A nanobody against the SPOR domain of a Paenacidovorax monticola protein

The target is a SPOR domain-containing protein from Paenacidovorax monticola, and domains of this family typically recognize bacterial peptidoglycan.

Target sequence: MQAKRYYITVGVFADGANARKVDKQLRQAKLPTQVQTVGTNKGEYTRVRAGPFRKASEARAAARRIRAMGLEAVVFQQR

Starting nanobody: QVQLQESGGGSVQAGGSLKLSCAASGRTLSRYVMGWFRQAPGQDREFVATISRYGGTDYADSVKGRFTISRDNAKNTGYLQMNSLKPEDTAVYYCAAGEGFLGDGVGLYDYWGQGTQVTVSS

The two are predicted to dock like this:
């Protein structure tokens, strides 16, 4: 485990169309995005994140921007 | 921890409007993502709308343009304004609150109201 990476989870969607709407908003705000299909015992979901960020301060600043857009922003440190 | 109670359901003719309320108690609603779901007889609970803690919204395609989710954190209450109602909108409507992420999945919501019946007649 070398570099710390931070991600901001914005939403988790059963309907990929809803995930794409959020992804588009993030991209229009010039934020890095990650869209992944995740499997759970309740089915397949699409998770939309902003990131990666190298510093916690960058992630927190990006999270504030995302919240100002009306979106959820939950910061996670990977590793 | 948070208790949710819906109100405002009832019977209305097609084309009519209803506004549902979801009163929260026990904790402030501002801590939660909120959603509305509905269930018609013999069907699974269906996503209707969600609103983030910060005001962003998403809707099921079947209600987009006709329904509006909102919240008033000062009154600790969420709302669903339903316009241009159709017989297909007949269902029990549930409000829901979640501690996690914004989303359209039932499993993302931890707290549920008891439901309110909406009946739309032709």
């Amino acid at each position: 485990m070398q570099a710390k990476r931070y991600y901001i989870t914005v939403g988790v969607f059963a309907d990929g169309a809803n995930a794409r709407k959020v992804d588009k908003q993030l991209r229009q705000a010039k934020l890095p995005t990650q869209v992944q299909t995740v499997g759970t015992n309740k089915g397949e979901y699409t998770r939309v994140r902003a990131g990666p960020f190298r510093k916690a301060s960058e992630a927190r600043a990006a999270a504030r921007r995302i919240r100002a857009m009306g979106l959820e922003a939950v910061v996670f440190q990977q590793r | 921890q948070v208790q949710l109670q819906e109100s405002g359901g009832g019977s209305v003719q097609a084309g009519g409007s209803l506004k549902l309320s979801c009163a929260a108690s026990g904790r402030t609603l501002s801590r939660y993502v909120m959603g509305w779901f509905r269930q018609a007889p013999g069907q699974d609970r269906e996503f209707v709308a969600t609103i983030s803690r910060y005001g962003g919204t998403d809707y099921a395609d079947s209600v987009k343009g006709r329904f509006t989710i909102s919240r008033d954190n000062a009154k600790n209450t969420g709302y669903l304004q339903m316009n241009s109602l159709k017989p297909e909108d007949t269902a029990v409507y549930y409000c829901a609150a979640g501690e996690g992420f914004l989303g359209d999945g039932v499993g993302l919501y931890d707290y549920w109201g008891q439901g309110t019946q909406v009946t739309v007649s032709s």

Numbering is sequential along each chain and follows no antibody scheme. The site combines the target's T9 to F13 strand, the loop after it, a helix bearing N18 and K21, and the G70 to E72 loop. The nanobody lays CDR3 along the strand and CDR2 against G70 and E72. All structures and outcomes here are model predictions, untested by experiment. Each mutant is compared with its parent, the best design up to that point.

The predicted affinity of G103S, in CDR3, comes out behind the parent's. The glycine only grazes target V12 and F13, and the serine mutant cannot be placed reliably, so contacts offer no explanation.

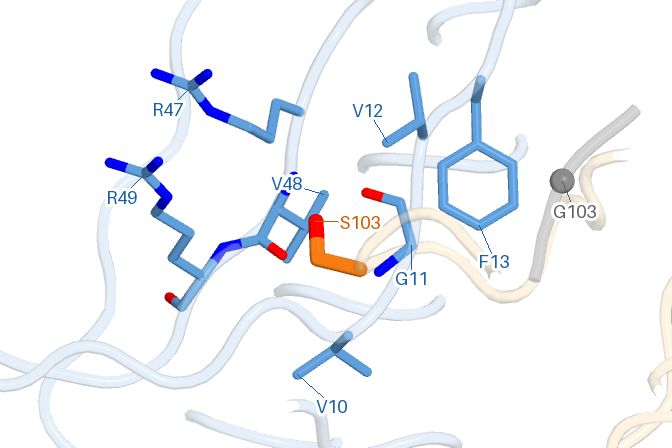
G103S laid onto the parent's pose near target V10 to F13, with the old side chain gray, the new one orange and target residues blue. Only one of the repeated predictions is pictured each time, with dashes for its possible hydrogen bonds; some don't hold up in repeat predictions, and the text doesn't count them.

G56R, in CDR2, is a predicted setback. The glycine makes a backbone hydrogen bond with target G70, while the mutant has no dependable pose. So close an approach may leave little room for arginine.

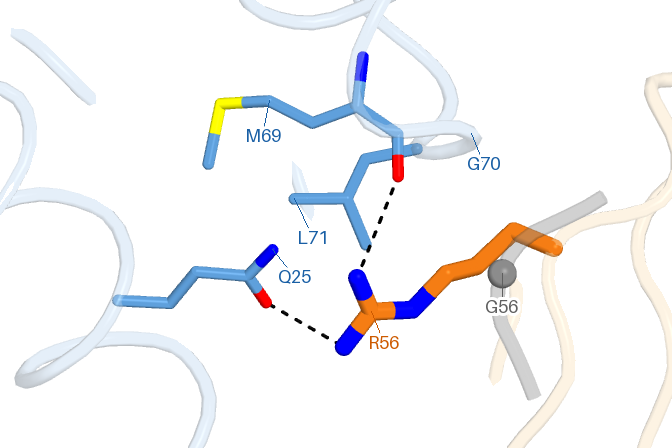
G56R near target Q25, M69, G70 and L71.

For G105A, in CDR3, the prediction is enhanced binding. Glycine hardly reaches target Y45, whereas alanine packs against it, plausibly filling a small gap beside the ring. This mutant becomes the parent.

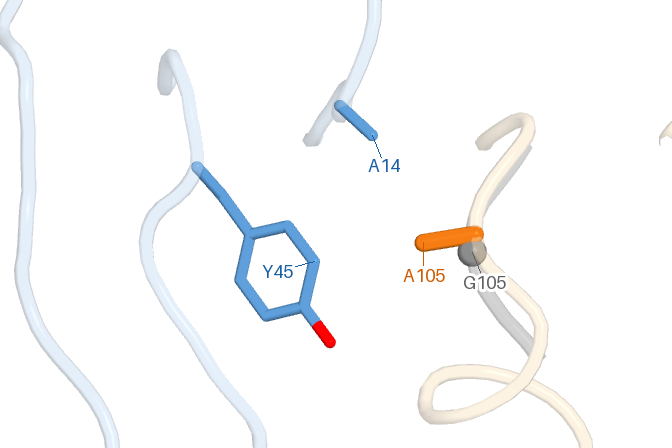
G105A with target A14 and Y45.

With L102H/D104I in CDR3, the nanobody is expected to bind much more loosely. L102 normally pairs its backbone with target V12 and rests on E72, while D104 hydrogen-bonds to N18 and the backbone of A14 and D15. Isoleucine cannot supply such side-chain bonds, but the pose is uncertain and either swap could be responsible.

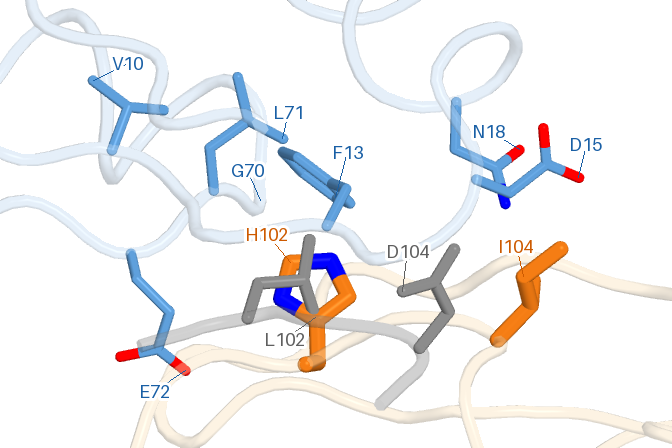
L102H/D104I near target V10, F13, D15, N18 and E72.

The computed affinity of L108F, in CDR3, comes out about even. The ring keeps leucine's contact with target V12 and adds Y45, and binder L102 gains a backbone bond to target V10. These additions bring no clear benefit, and the parent stays.

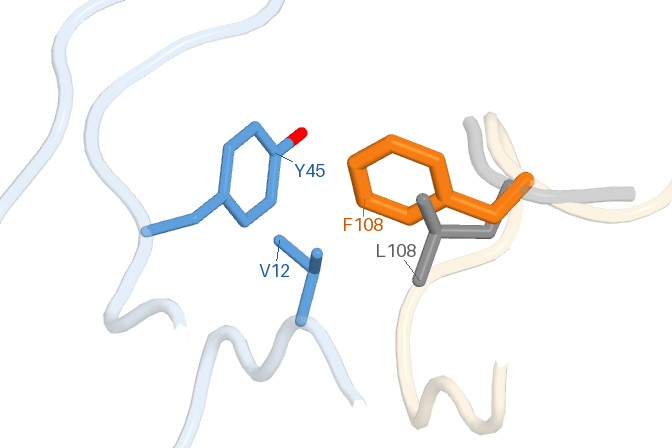
L108F with target V12 and Y45.

L102R is a large predicted setback. No reliable pose remains to compare with leucine's contacts at target V12 and E72. A long, charged side chain probably suits this largely nonpolar spot poorly, despite the nearby glutamate.

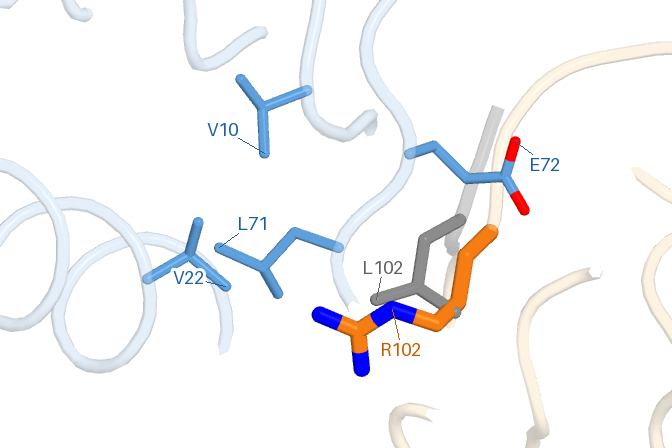
L102R near target V10, V22, L71 and E72.

The prediction for S52Y/G55L, in CDR2, is reduced binding. S52 hydrogen-bonds to the backbone of target G70 and packs against E72, and G55 skims G70. The mutant's placement is uncertain, and either larger side chain might crowd that loop.

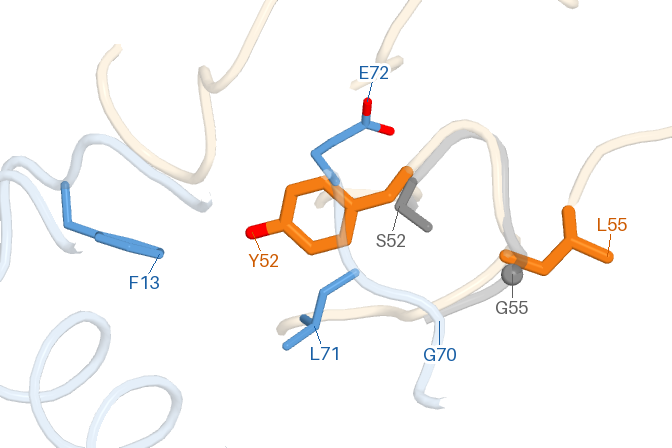
S52Y/G55L near target F13, G70, L71 and E72.

With D58F in CDR2, the nanobody is expected to bind much more tightly. Aspartate's salt bridge to target K21 gives way to a ring packed against K21, V22 and L71. Covering this hydrophobic patch seems worth more than an ion pair that competes with water. This is the new parent.

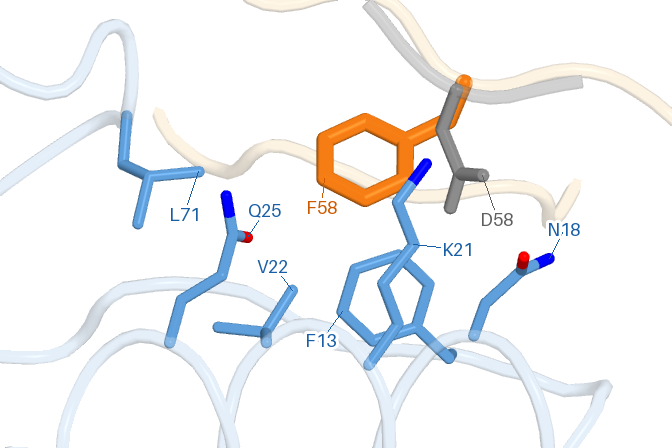
D58F among target F13, N18, K21, V22, Q25 and L71.

The modelled affinity of Y54R/G100D, in CDR2 and CDR3, falls behind. Tyrosine lies against target R67, G70 and E72; arginine loses E72 and brings positive charge close to R67. Position 100 only brushes E72 and V74 either way. Repulsion is a plausible cause, though the swaps are not separated.

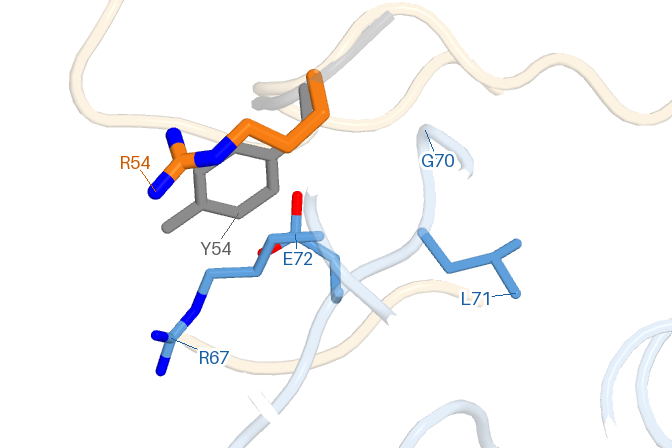
Y54R with target R67, G70, L71 and E72.

V33H/D104W, in CDR1 and CDR3, is a large predicted setback, without a trustworthy pose. V33 ordinarily packs against target E72, and tryptophan is a poor stand-in for D104's compact hydrogen bonding around A14, D15 and N18. Either change could do the damage.

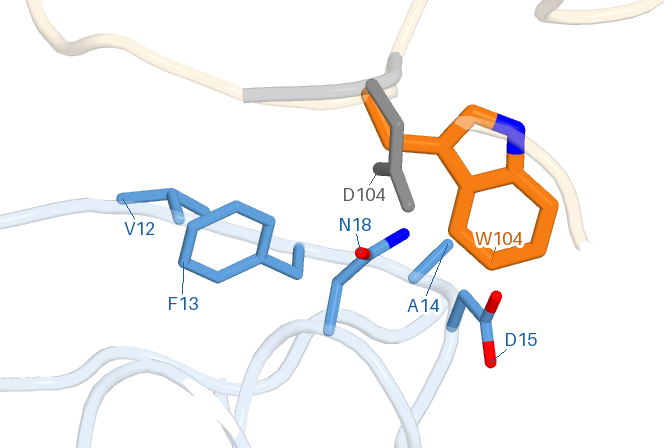
D104W near target V12, F13, A14, D15 and N18.

For Y59E/D104N, in CDR2 and CDR3, the model predicts reduced binding. Position 59 stays at the fringe of target N18. Asparagine removes the like-charge approach to target D15 and hydrogen-bonds to it, but loses the bond to N18 and the packing on A14. Aspartate's network may outweigh its repulsion, although Y59E could also contribute.

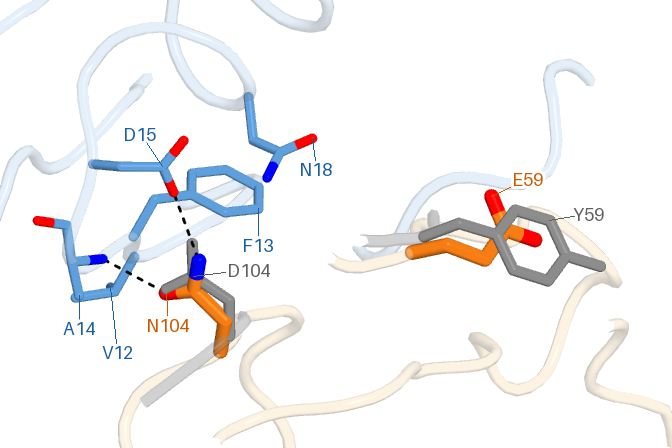
Y59E/D104N with target V12 to D15 and N18.

With L102R/L108A, the nanobody is expected to bind far more loosely. R102 loses leucine's backbone bond to target V12 and its packing against F13 and E72, while A108 no longer reaches V12. Both CDR3 leucines thus give up their hold on the strand.

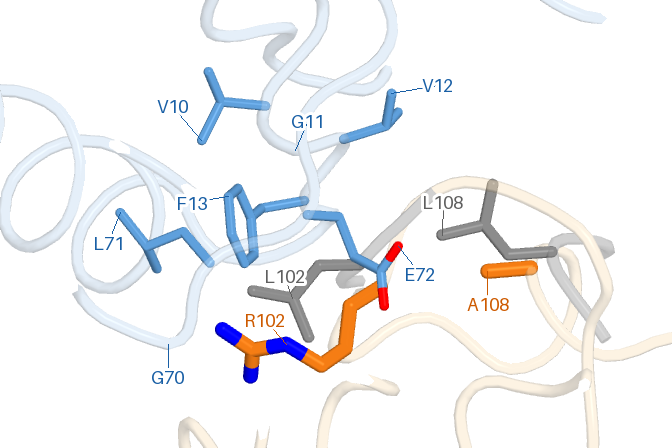
L102R/L108A with target V10 to F13 and G70 to E72.

The predicted affinity of G100S/L108V, in CDR3, is about level with the parent's. Serine, like glycine, only skims target E72 and V74, and valine retains just a light touch on V12. That thinner packing appears tolerable here, but the pair is not kept.

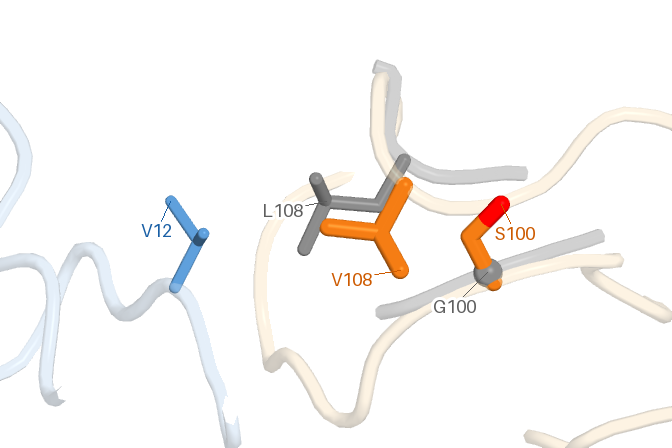
G100S/L108V with target V12.

G103S/G107E, in CDR3, is a predicted improvement and becomes the parent. S103 now hydrogen-bonds to the backbone of target V12. E107, where glycine made no lasting contact, packs against target K42 and Y45 and hydrogen-bonds to Y45. Binder L102 gains a backbone bond to target V10, while binder F101 leaves V74. G103S alone hurt earlier, so E107 may be the helpful partner, but the parent has also changed since then.

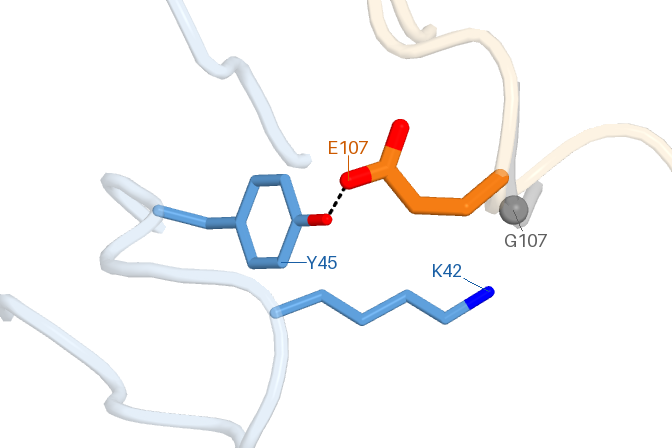
G107E with target K42 and Y45.

The call for L102Y is reduced predicted binding. Tyrosine keeps the backbone bond to target V12 and reaches L71, but loses V10, F13 and E72. Binder F58 shifts from target V22 and L71 toward N18, suggesting that the two rings compete for space.

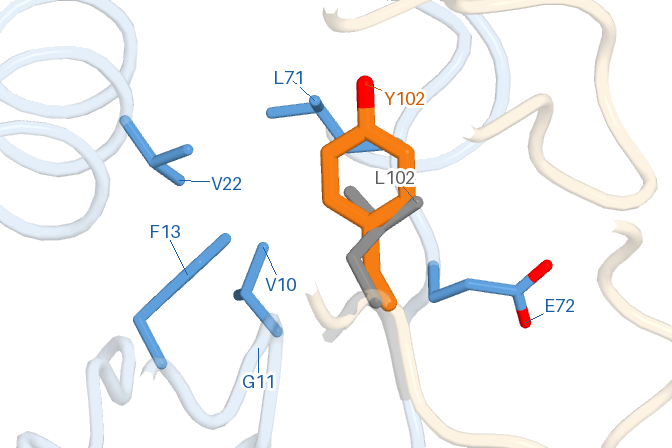
L102Y with target V10, F13, V22, L71 and E72.

With L108F on the current parent, the nanobody is expected to bind more tightly, and the swap is carried forward. Both leucine and phenylalanine pack against target V12 and Y45, so the contacts do not explain the gain. The ring may fit better in the altered CDR3, since this swap was neutral before.

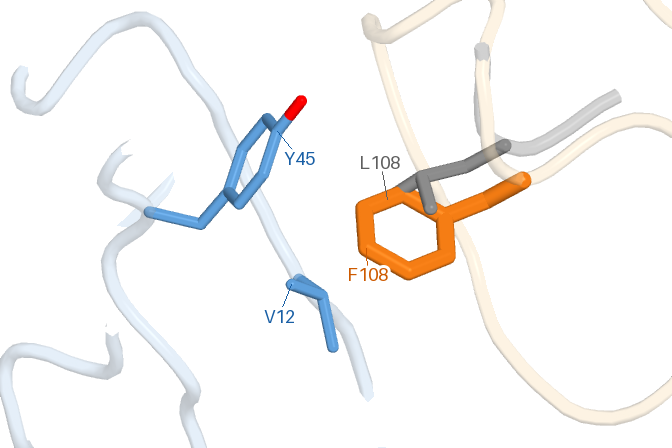
L108F beside target V12 and Y45.

The computed affinity of L102Y on this new parent comes out far behind. Tyrosine retains leucine's backbone bonds to target V10 and V12 and its packing against F13, L71 and E72. However, binder F58 again loses target L71, this time meeting F13. Crowding fits both tyrosine mutants, though it does not readily explain the size of this loss.

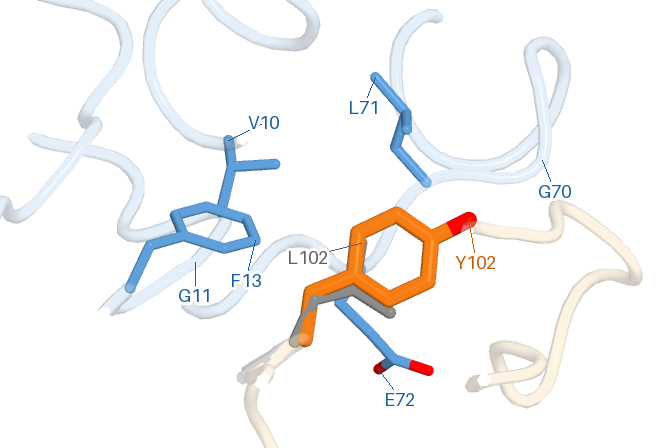
L102Y among target V10, G11, F13, L71 and E72.

T28P/G98R, in CDR1 and CDR3, is a predicted improvement and is kept. Neither position makes lasting contact with the target before or after. Elsewhere, binder T57 gains a backbone bond to target K21, F58 reaches N18, and binder K64 moves away from the like-charged K21, although binder R53 nears target R67. The effect is presumably indirect, perhaps through loop shape, and cannot be assigned to either swap.

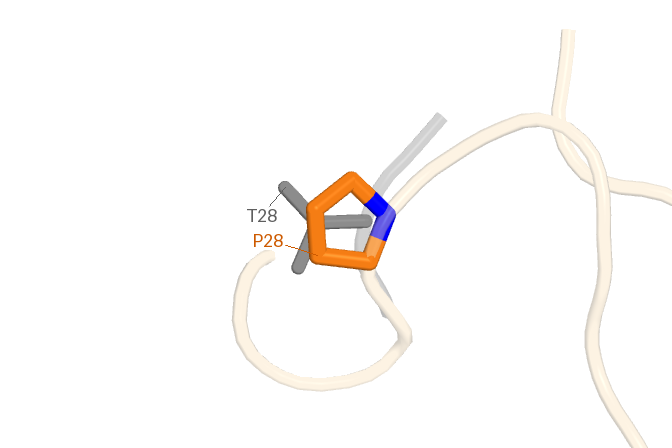
T28P, with no target residue close enough to be drawn.

For L102R on this parent, the prediction is reduced binding. The backbone bonds to target V10 and V12 survive, but the packing against F13, L71 and E72 disappears. Binder T57 loses K21 and F58 loses V22, and a new salt bridge from binder D61 to target K21 apparently does not compensate. Backbone pairing alone seems insufficient here.

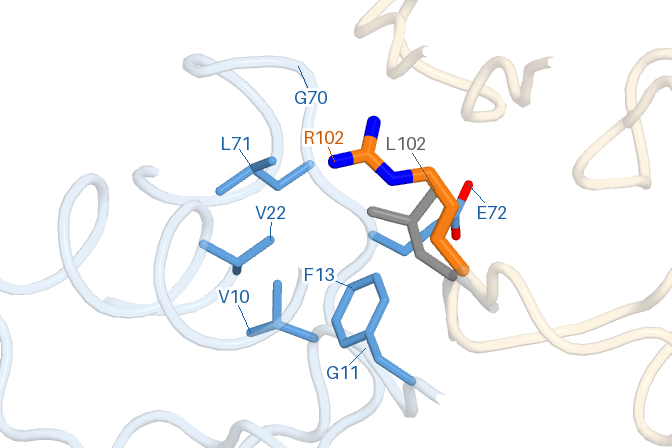
L102R with target V10, F13, V22, L71 and E72.

The best design overall is T28P/D58F/G98R/G103S/G105A/G107E/L108F. It has a confidently modelled interface and is predicted to bind far better than the starting nanobody.

Final nanobody: QVQLQESGGGSVQAGGSLKLSCAASGRPLSRYVMGWFRQAPGQDREFVATISRYGGTFYADSVKGRFTISRDNAKNTGYLQMNSLKPEDTAVYYCAAREGFLSDAVEFYDYWGQGTQVTVSS

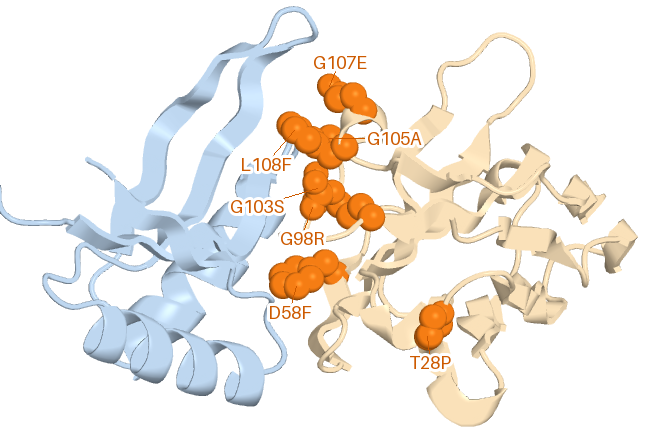
The final complex, with the target pale blue, the nanobody pale orange and side chains that differ from the start as orange spheres.

For this target, the predictions favor a CDR3 that pairs with the backbone of V10 and V12, with leucine at binder position 102 packed against F13, L71 and E72. Beside it, they favor phenylalanine at 58 over the target's K21, V22 and L71 patch, the largest gain from a single swap. Around target Y45, they favor alanine at 105 and, in the later CDR3, phenylalanine at 108. Glutamate at 107 and serine at 103 add hydrogen bonds, but are supported only as a pair, as are P28 and R98.

The predictions also favor keeping binder D104 for its bonds around target A14, D15 and N18, and keeping S52, Y54 and G56 against the G70 to E72 loop, where binder R53 holds its salt bridge to E72. They argue against arginine or tyrosine at 102 and arginine at 56. More tentatively, since the evidence comes from paired swaps, they disfavor replacing D104, adding bulk at 52 and 55, and placing positive charge at 54 beside target R67.